Q: A methionine followed by two prolines marks a loop on our target, a DUF3892 domain-containing protein from Undibacterium. The target's sequence is: MALFFIEAVRFDDSGQRIAKVRWGKSKGGQVMPPAMVDDPQEADVQAVLDTIANGDEVLPKFNSENGIILGEKVVGIQYEDGVHGLSTASNGDPGHRLSDLPSF

The starting design, a helical minibinder of 64 residues, is: SKKKRDDISLFISYFKYLVREDPPEAAAEMVKQYEKYKKELNPEERKEFEKLYKKALEELKAEA

Folding the sequences together gives this model.
Amino acid sequence: MALFFIEAVRFDDSGQRIAKVRWGKSKGGQVMPPAMVDDPQEADVQAVLDTIANGDEVLPKFNSENGIILGEKVVGIQYEDGVHGLSTASNGDPGHRLSDLPSF
Amino acid sequence: SKKKRDDISLFISYFKYLVREDPPEAAAEMVKQYEKYKKELNPEERKEFEKLYKKALEELKAEA
């Protein structure tokens, strides 16, 4: 099981669905700090979905001048038209959801 | 330095996530990591870490 961090998202033309992410693999929770191994890279939504299906964990990572905050777990969703996408698990912690990441 | 503060904040944020998702693993890992890093934590970071550790132990006991 690996741990990935998403640092930024790109929305599709409608502005409502995530089309791409900028992410990277972390060193994992057994290596402290669990910093990213390499520079973040762009990936399509399907690559993230495949990673989640493989049993790996994906978290939004918010960088600020005051530190790093990890958001809620990224999950796969299916829209009403059958298209698969990404979201964060809902629990009422606004501001640290996948859609709250910087855009690129 | 900012990088060191970022590393510590990532460390704490990861344990907040882990306590929510896997309390037994959170407790075991926090015991290992706290002893290793306790001198690098400021007083507020130590309080936060100890709060998370106590929460993990409570969740672990509830699972037993």

How do they meet?

A: The binder's first helix lies across that loop, M32 to P34, and the target strand I68 to L70, while its second helix also reaches M32. All structures and outcomes here come from computer prediction, with nothing measured in the laboratory.

Q: With the start as the current lead, what do the binder replacements Y17N, E29M and Q33E do?

A: Binder Y17 hydrogen-bonds to target E57 and rests on L59, E29 grazes target G29, and Q33 meets target M32. The mutant is predicted to weaken binding. Its placement is uncertain, but asparagine is probably too short to stand in for tyrosine.

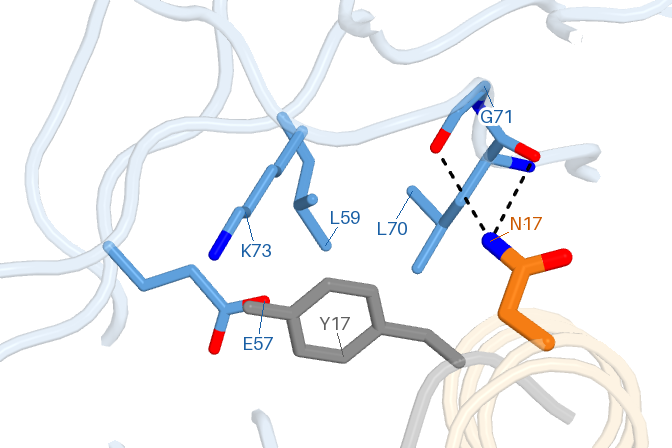
Y17N, with the old side chain gray, the new one orange, and target residues including E57 and L59 blue. Throughout, dashed lines are the polar contacts of just the one model drawn; only those that persist from model to model count as bonds in the text.

Q: What about L10F, Y17I and Y37I?

A: Besides Y17, this changes L10, nestled among target F5, P34, I68 and L70, and Y37, which hydrogen-bonds to the target's M32 backbone. Predicted affinity decreases sharply. No dependable arrangement emerges; phenylalanine may crowd the leucine's niche, and neither isoleucine side chain can hydrogen-bond.

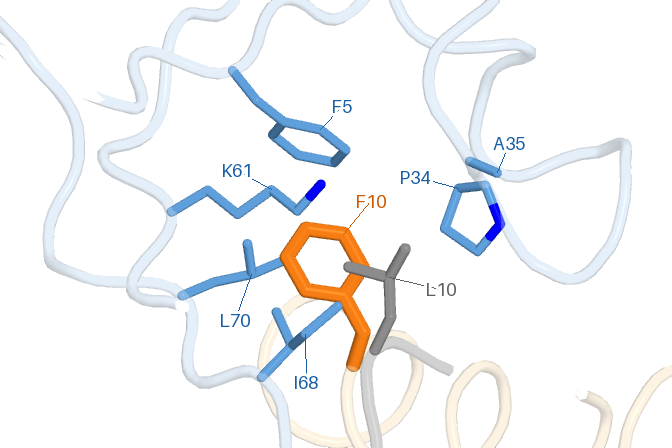
L10F overlaid on the lead's pose, near target F5, P34, I68 and L70.

Q: And K2D, F11Y and Y17E?

A: K2 brushes target E65, F11 leans on target M32, and Y17 bonds to target E57. The predicted loss is large. The new contacts are unknown, though both added acids could be repelled by those target glutamates.

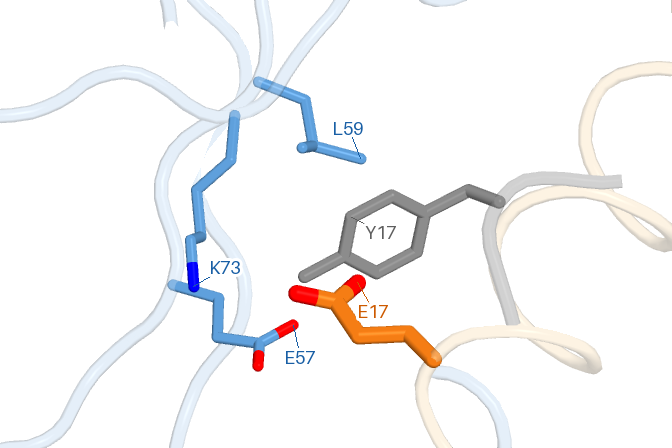
Y17E overlaid on the lead's pose, beside target E57, L59 and K73.

Q: How do K2E, D7N and L10K fare?

A: K2 lies at the rim, D7 touches target P33, and L10 fills its nonpolar niche. This mutant comes out far behind in the prediction. It cannot be placed reliably, but burying a charged lysine is a plausible cost.

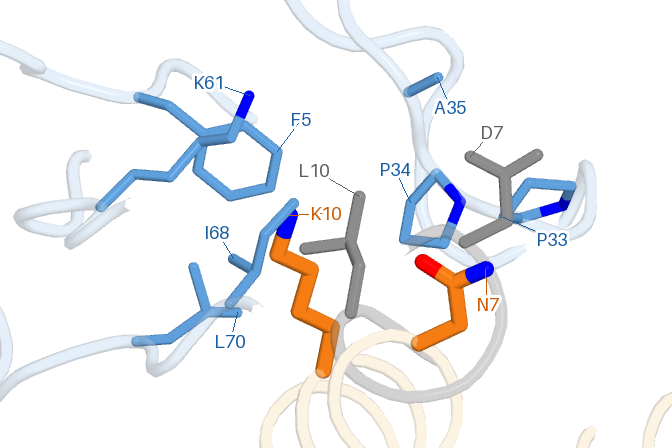
L10K and D7N overlaid on the lead's pose, near target F5, P33 and I68.

Q: What happens with S9A, L10F and Y17N?

A: S9 hydrogen-bonds to the target's I68 backbone, on the same helix face as L10 and Y17. The set is predicted to weaken binding greatly. The geometry is doubtful, and a missing hydroxyl, a crowded niche or a lost ring could each contribute.

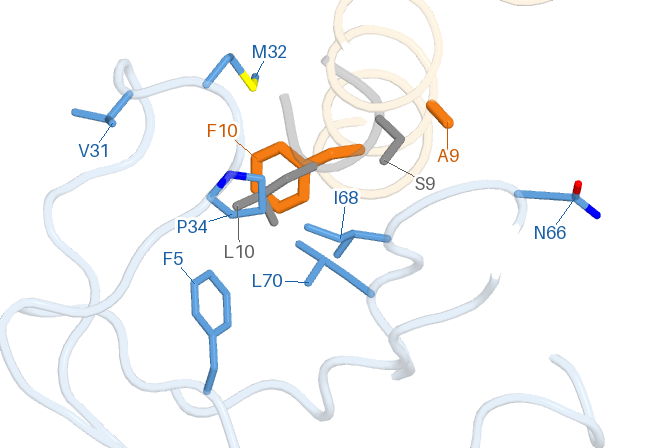
L10F and S9A with target F5, P34, I68 and L70.

Q: And L10M, S13W and Y14V?

A: A turn beyond L10, S13 bonds to the target's I68 backbone, and Y14 spans target L3, M32, P34 and L70. Predicted affinity decreases steeply. Without a trustworthy structure, one guess is that tryptophan cannot fit so near the strand while valine leaves a gap.

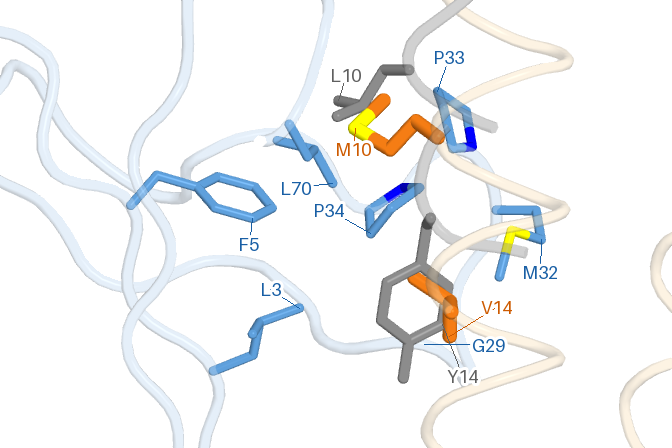
L10M and Y14V overlaid on the lead's pose, near target L3, F5, P34 and L70.

Q: What do S9T and E29I do?

A: S9 sits against target G67 while bonding to the I68 backbone, and E29 only skims target G29. The pair is predicted to strengthen binding, and this mutant becomes the current lead. T9 keeps the hydrogen bond and also presses against target I68, while I29 reaches target M32. Added nonpolar contact probably helps, though either replacement could be responsible.

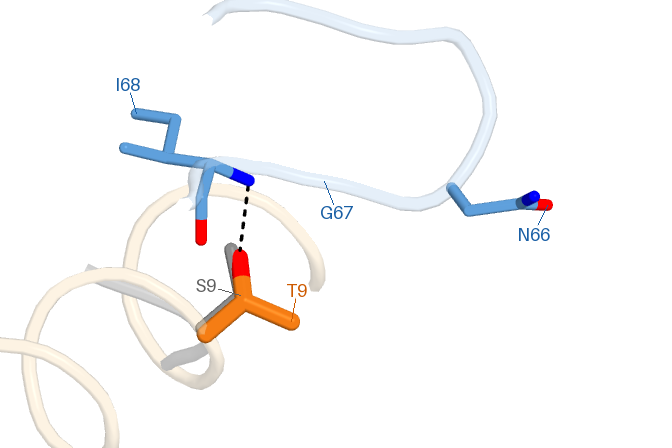
S9T beside target N66, G67 and I68.

Q: On that background, what about Y14M and Q33L?

A: Y14 now covers target L3, G29, M32, P34, L59 and L70, and Q33 touches target M32. The result is a predicted loss. L33 still meets M32, but M14 misses target G29 and L59, and binder L10 slips off target F5. A flexible chain may fill this broad patch less well than a ring.

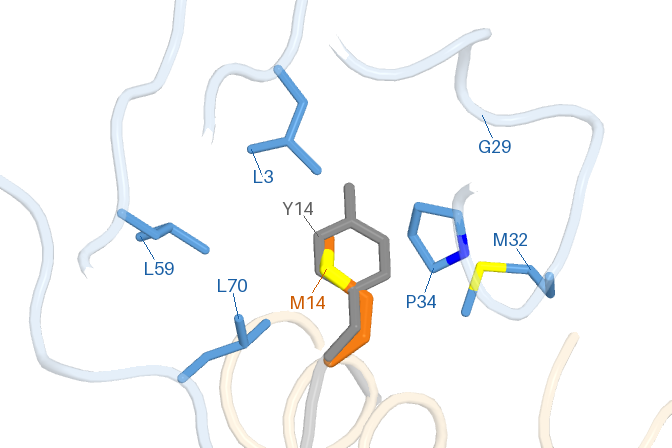
Y14M among target L3, G29, M32, P34, L59 and L70.

Q: How about L10N, F11S and Q33A?

A: L10 occupies its niche, while F11 and Q33 flank target M32. The mutant falls far behind in the prediction. Its position is unresolved, but these smaller or more polar side chains would presumably leave greasy target surface uncovered.

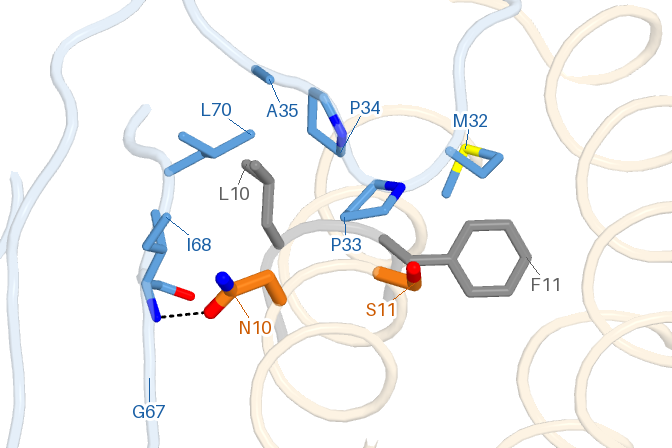
L10N and F11S near target M32, P34, I68 and L70.

Q: And D6I with F11L?

A: D6 lies against target I68, and F11 against target M32. Predicted affinity decreases. Both contacts survive, and L11 adds target P33, but binder Y37 loses its backbone hydrogen bond and T9 fits less closely on target I68. Those shifts elsewhere may outweigh the added contact.

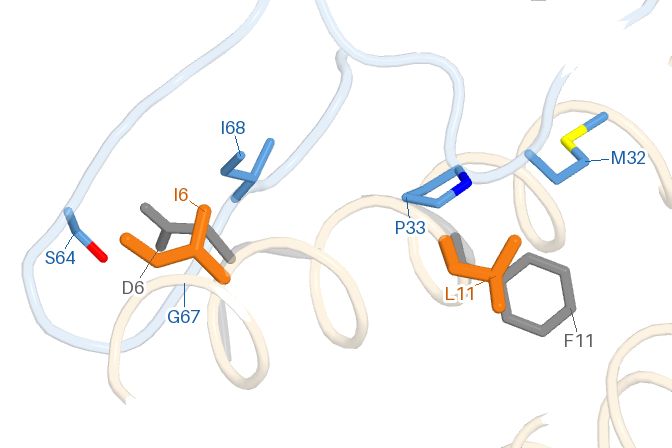
F11L and D6I with target M32, P33 and I68.

Q: What comes of Y14V and I29V?

A: Y14 bridges the target's loop and strands, and I29 touches target M32. Together the replacements are predicted to weaken binding. V29 holds its contact, but V14 keeps only target M32 and P34, and binder S13 loses its hydrogen bond, which in the current lead goes to the target's L70 backbone. As with methionine, reduced coverage at position 14 seems a likely cause.

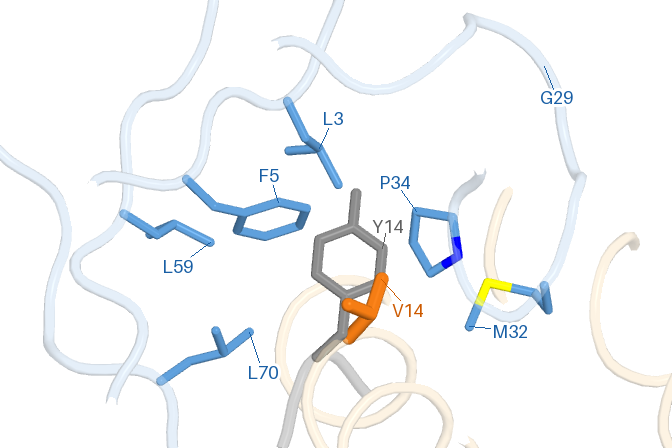
Y14V among target L3, M32, P34, L59 and L70.

Q: What about K36R and Y37F?

A: K36 just reaches target M32, whose backbone is hydrogen-bonded to Y37. Predicted affinity is essentially unchanged, so the current lead stays. F37 rests on target P33, and R36 takes over the bond to M32, perhaps offsetting the missing hydroxyl.

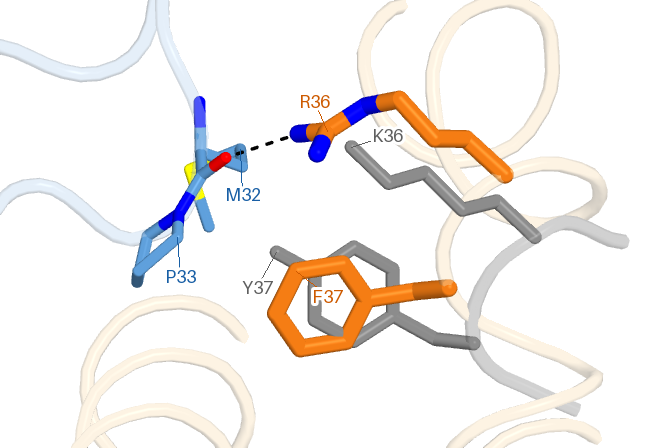
Y37F and K36R beside target M32 and P33.

Q: And L10E with Q33W?

A: L10 is enclosed by target F5, P33, P34, I68 and L70, and binder Q33 borders target M32. There is a large predicted loss. No credible complex is available to inspect, but an acid would probably be costly to bury among those side chains, and the bulky tryptophan may add strain.

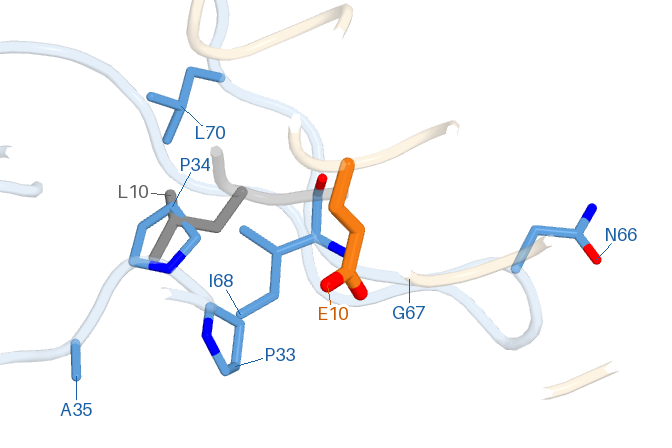
L10E near target P33, P34, I68 and L70.

Q: How do D6V, S13I and Y37W turn out?

A: D6 touches target I68, while S13 and Y37 bond to the target backbone at L70 and M32, respectively. The mutant is predicted to weaken binding severely. Its placement is unsettled. Isoleucine, like tryptophan before it, may be too big for position 13 and lacks the hydroxyl, though neither replacement appears alone.

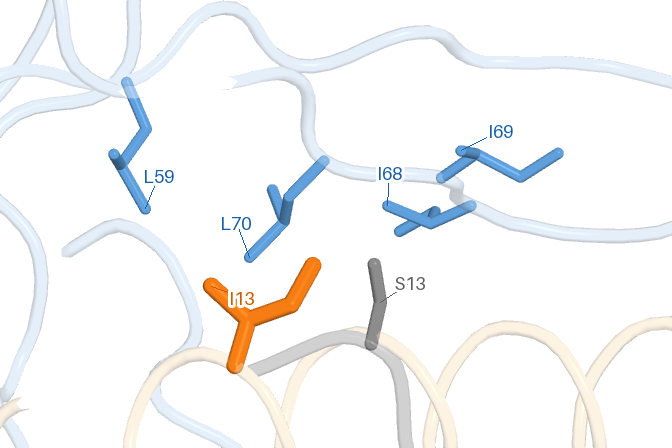
S13I overlaid on the lead's pose, beside target L59, I68, I69 and L70.

Q: What do K2R, R5L and Y37F do?

A: K2 lightly touches target S64, R5 lies on target N66, and Y37 bonds to target M32. This is a predicted gain, making the mutant the current lead. R2 hydrogen-bonds to the target's S64 backbone and contacts E65, while L5 covers target N66 and G67. F37 has no consistent partner, but binder K36 bonds to the M32 backbone, and binder E21 forms a salt bridge with target K73.

Since Y37F makes little difference alongside K36R, a closer hold on the target's S64 to G67 loop is the likelier explanation.

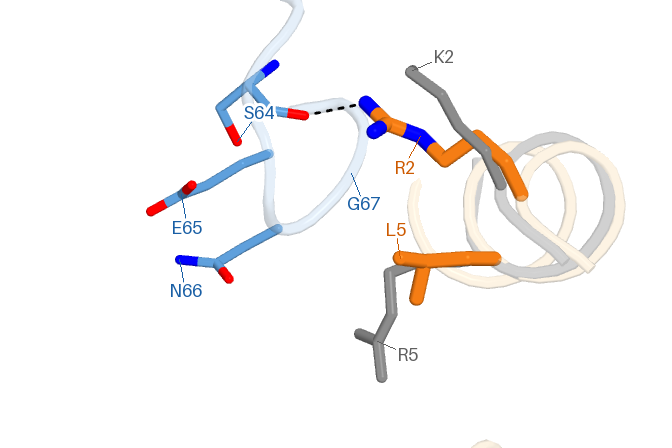
R5L and K2R along target S64, E65, N66 and G67.

Q: And K3Y, A27M and E44D?

A: These sit in the binder's first, second and third helices, respectively, and none keeps regular contact with the target. Predicted affinity increases greatly, and the mutant becomes the current lead. The new side chains make no lasting target contact either. Elsewhere, R2 adds a bond to the target's E65 backbone, F11 reaches target P33 and Y14 meets target L59, while K36 loses its bond and S13 its contact with target I69. These small shifts do not explain so large a gain.

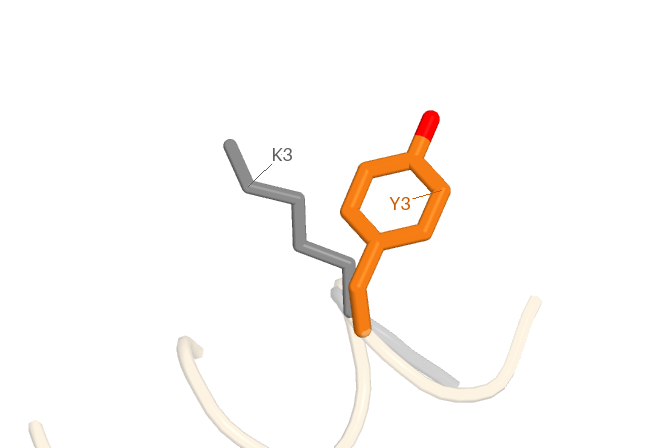
K3Y, with no target residue close enough to be drawn.

Q: Which design is best overall?

A: That last mutant, which carries K2R, K3Y, R5L, S9T, A27M, E29I, Y37F and E44D. It comes out far ahead of the start in the prediction, with a confidently modelled interface. Its sequence is: SRYKLDDITLFISYFKYLVREDPPEAMAIMVKQYEKFKKELNPDERKEFEKLYKKALEELKAEA

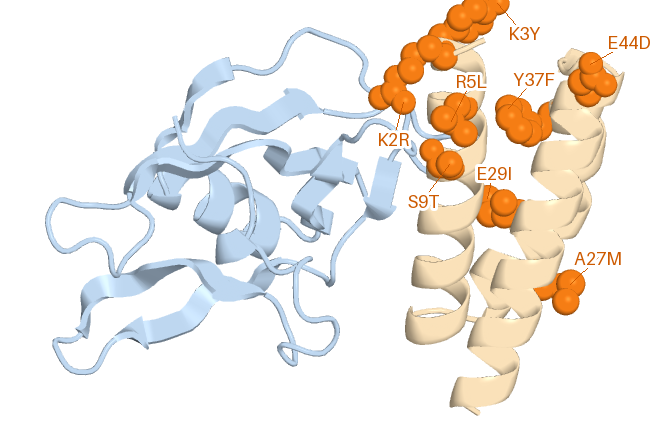
The whole final complex, with the target pale blue, the binder pale orange, and side chains that differ from the start as orange spheres.

Q: What does this target want from a binder?

A: The predictions favor a helix with a nonpolar center: leucine at binder position 10, in the niche lined by target F5, P34, I68 and L70, and a broad tyrosine at 14, reaching from target M32 to the strands. Beside them, small hydroxyl side chains, T9 and S13, hydrogen-bond to the target's strand backbone, and Y17 bonds to target E57. Binder F11, I29 and Q33 surround target M32, while R2 and L5 hold the target's S64 to G67 loop. Binder position 37 can do without its hydroxyl.

The predictions disfavor mutants that put charged, polar or aromatic residues at 10, add bulk at 13, or remove the rings at 11, 14 or 17. Because the replacements come in groups, each of these preferences is an inference, and positions away from the interface deserve attention too.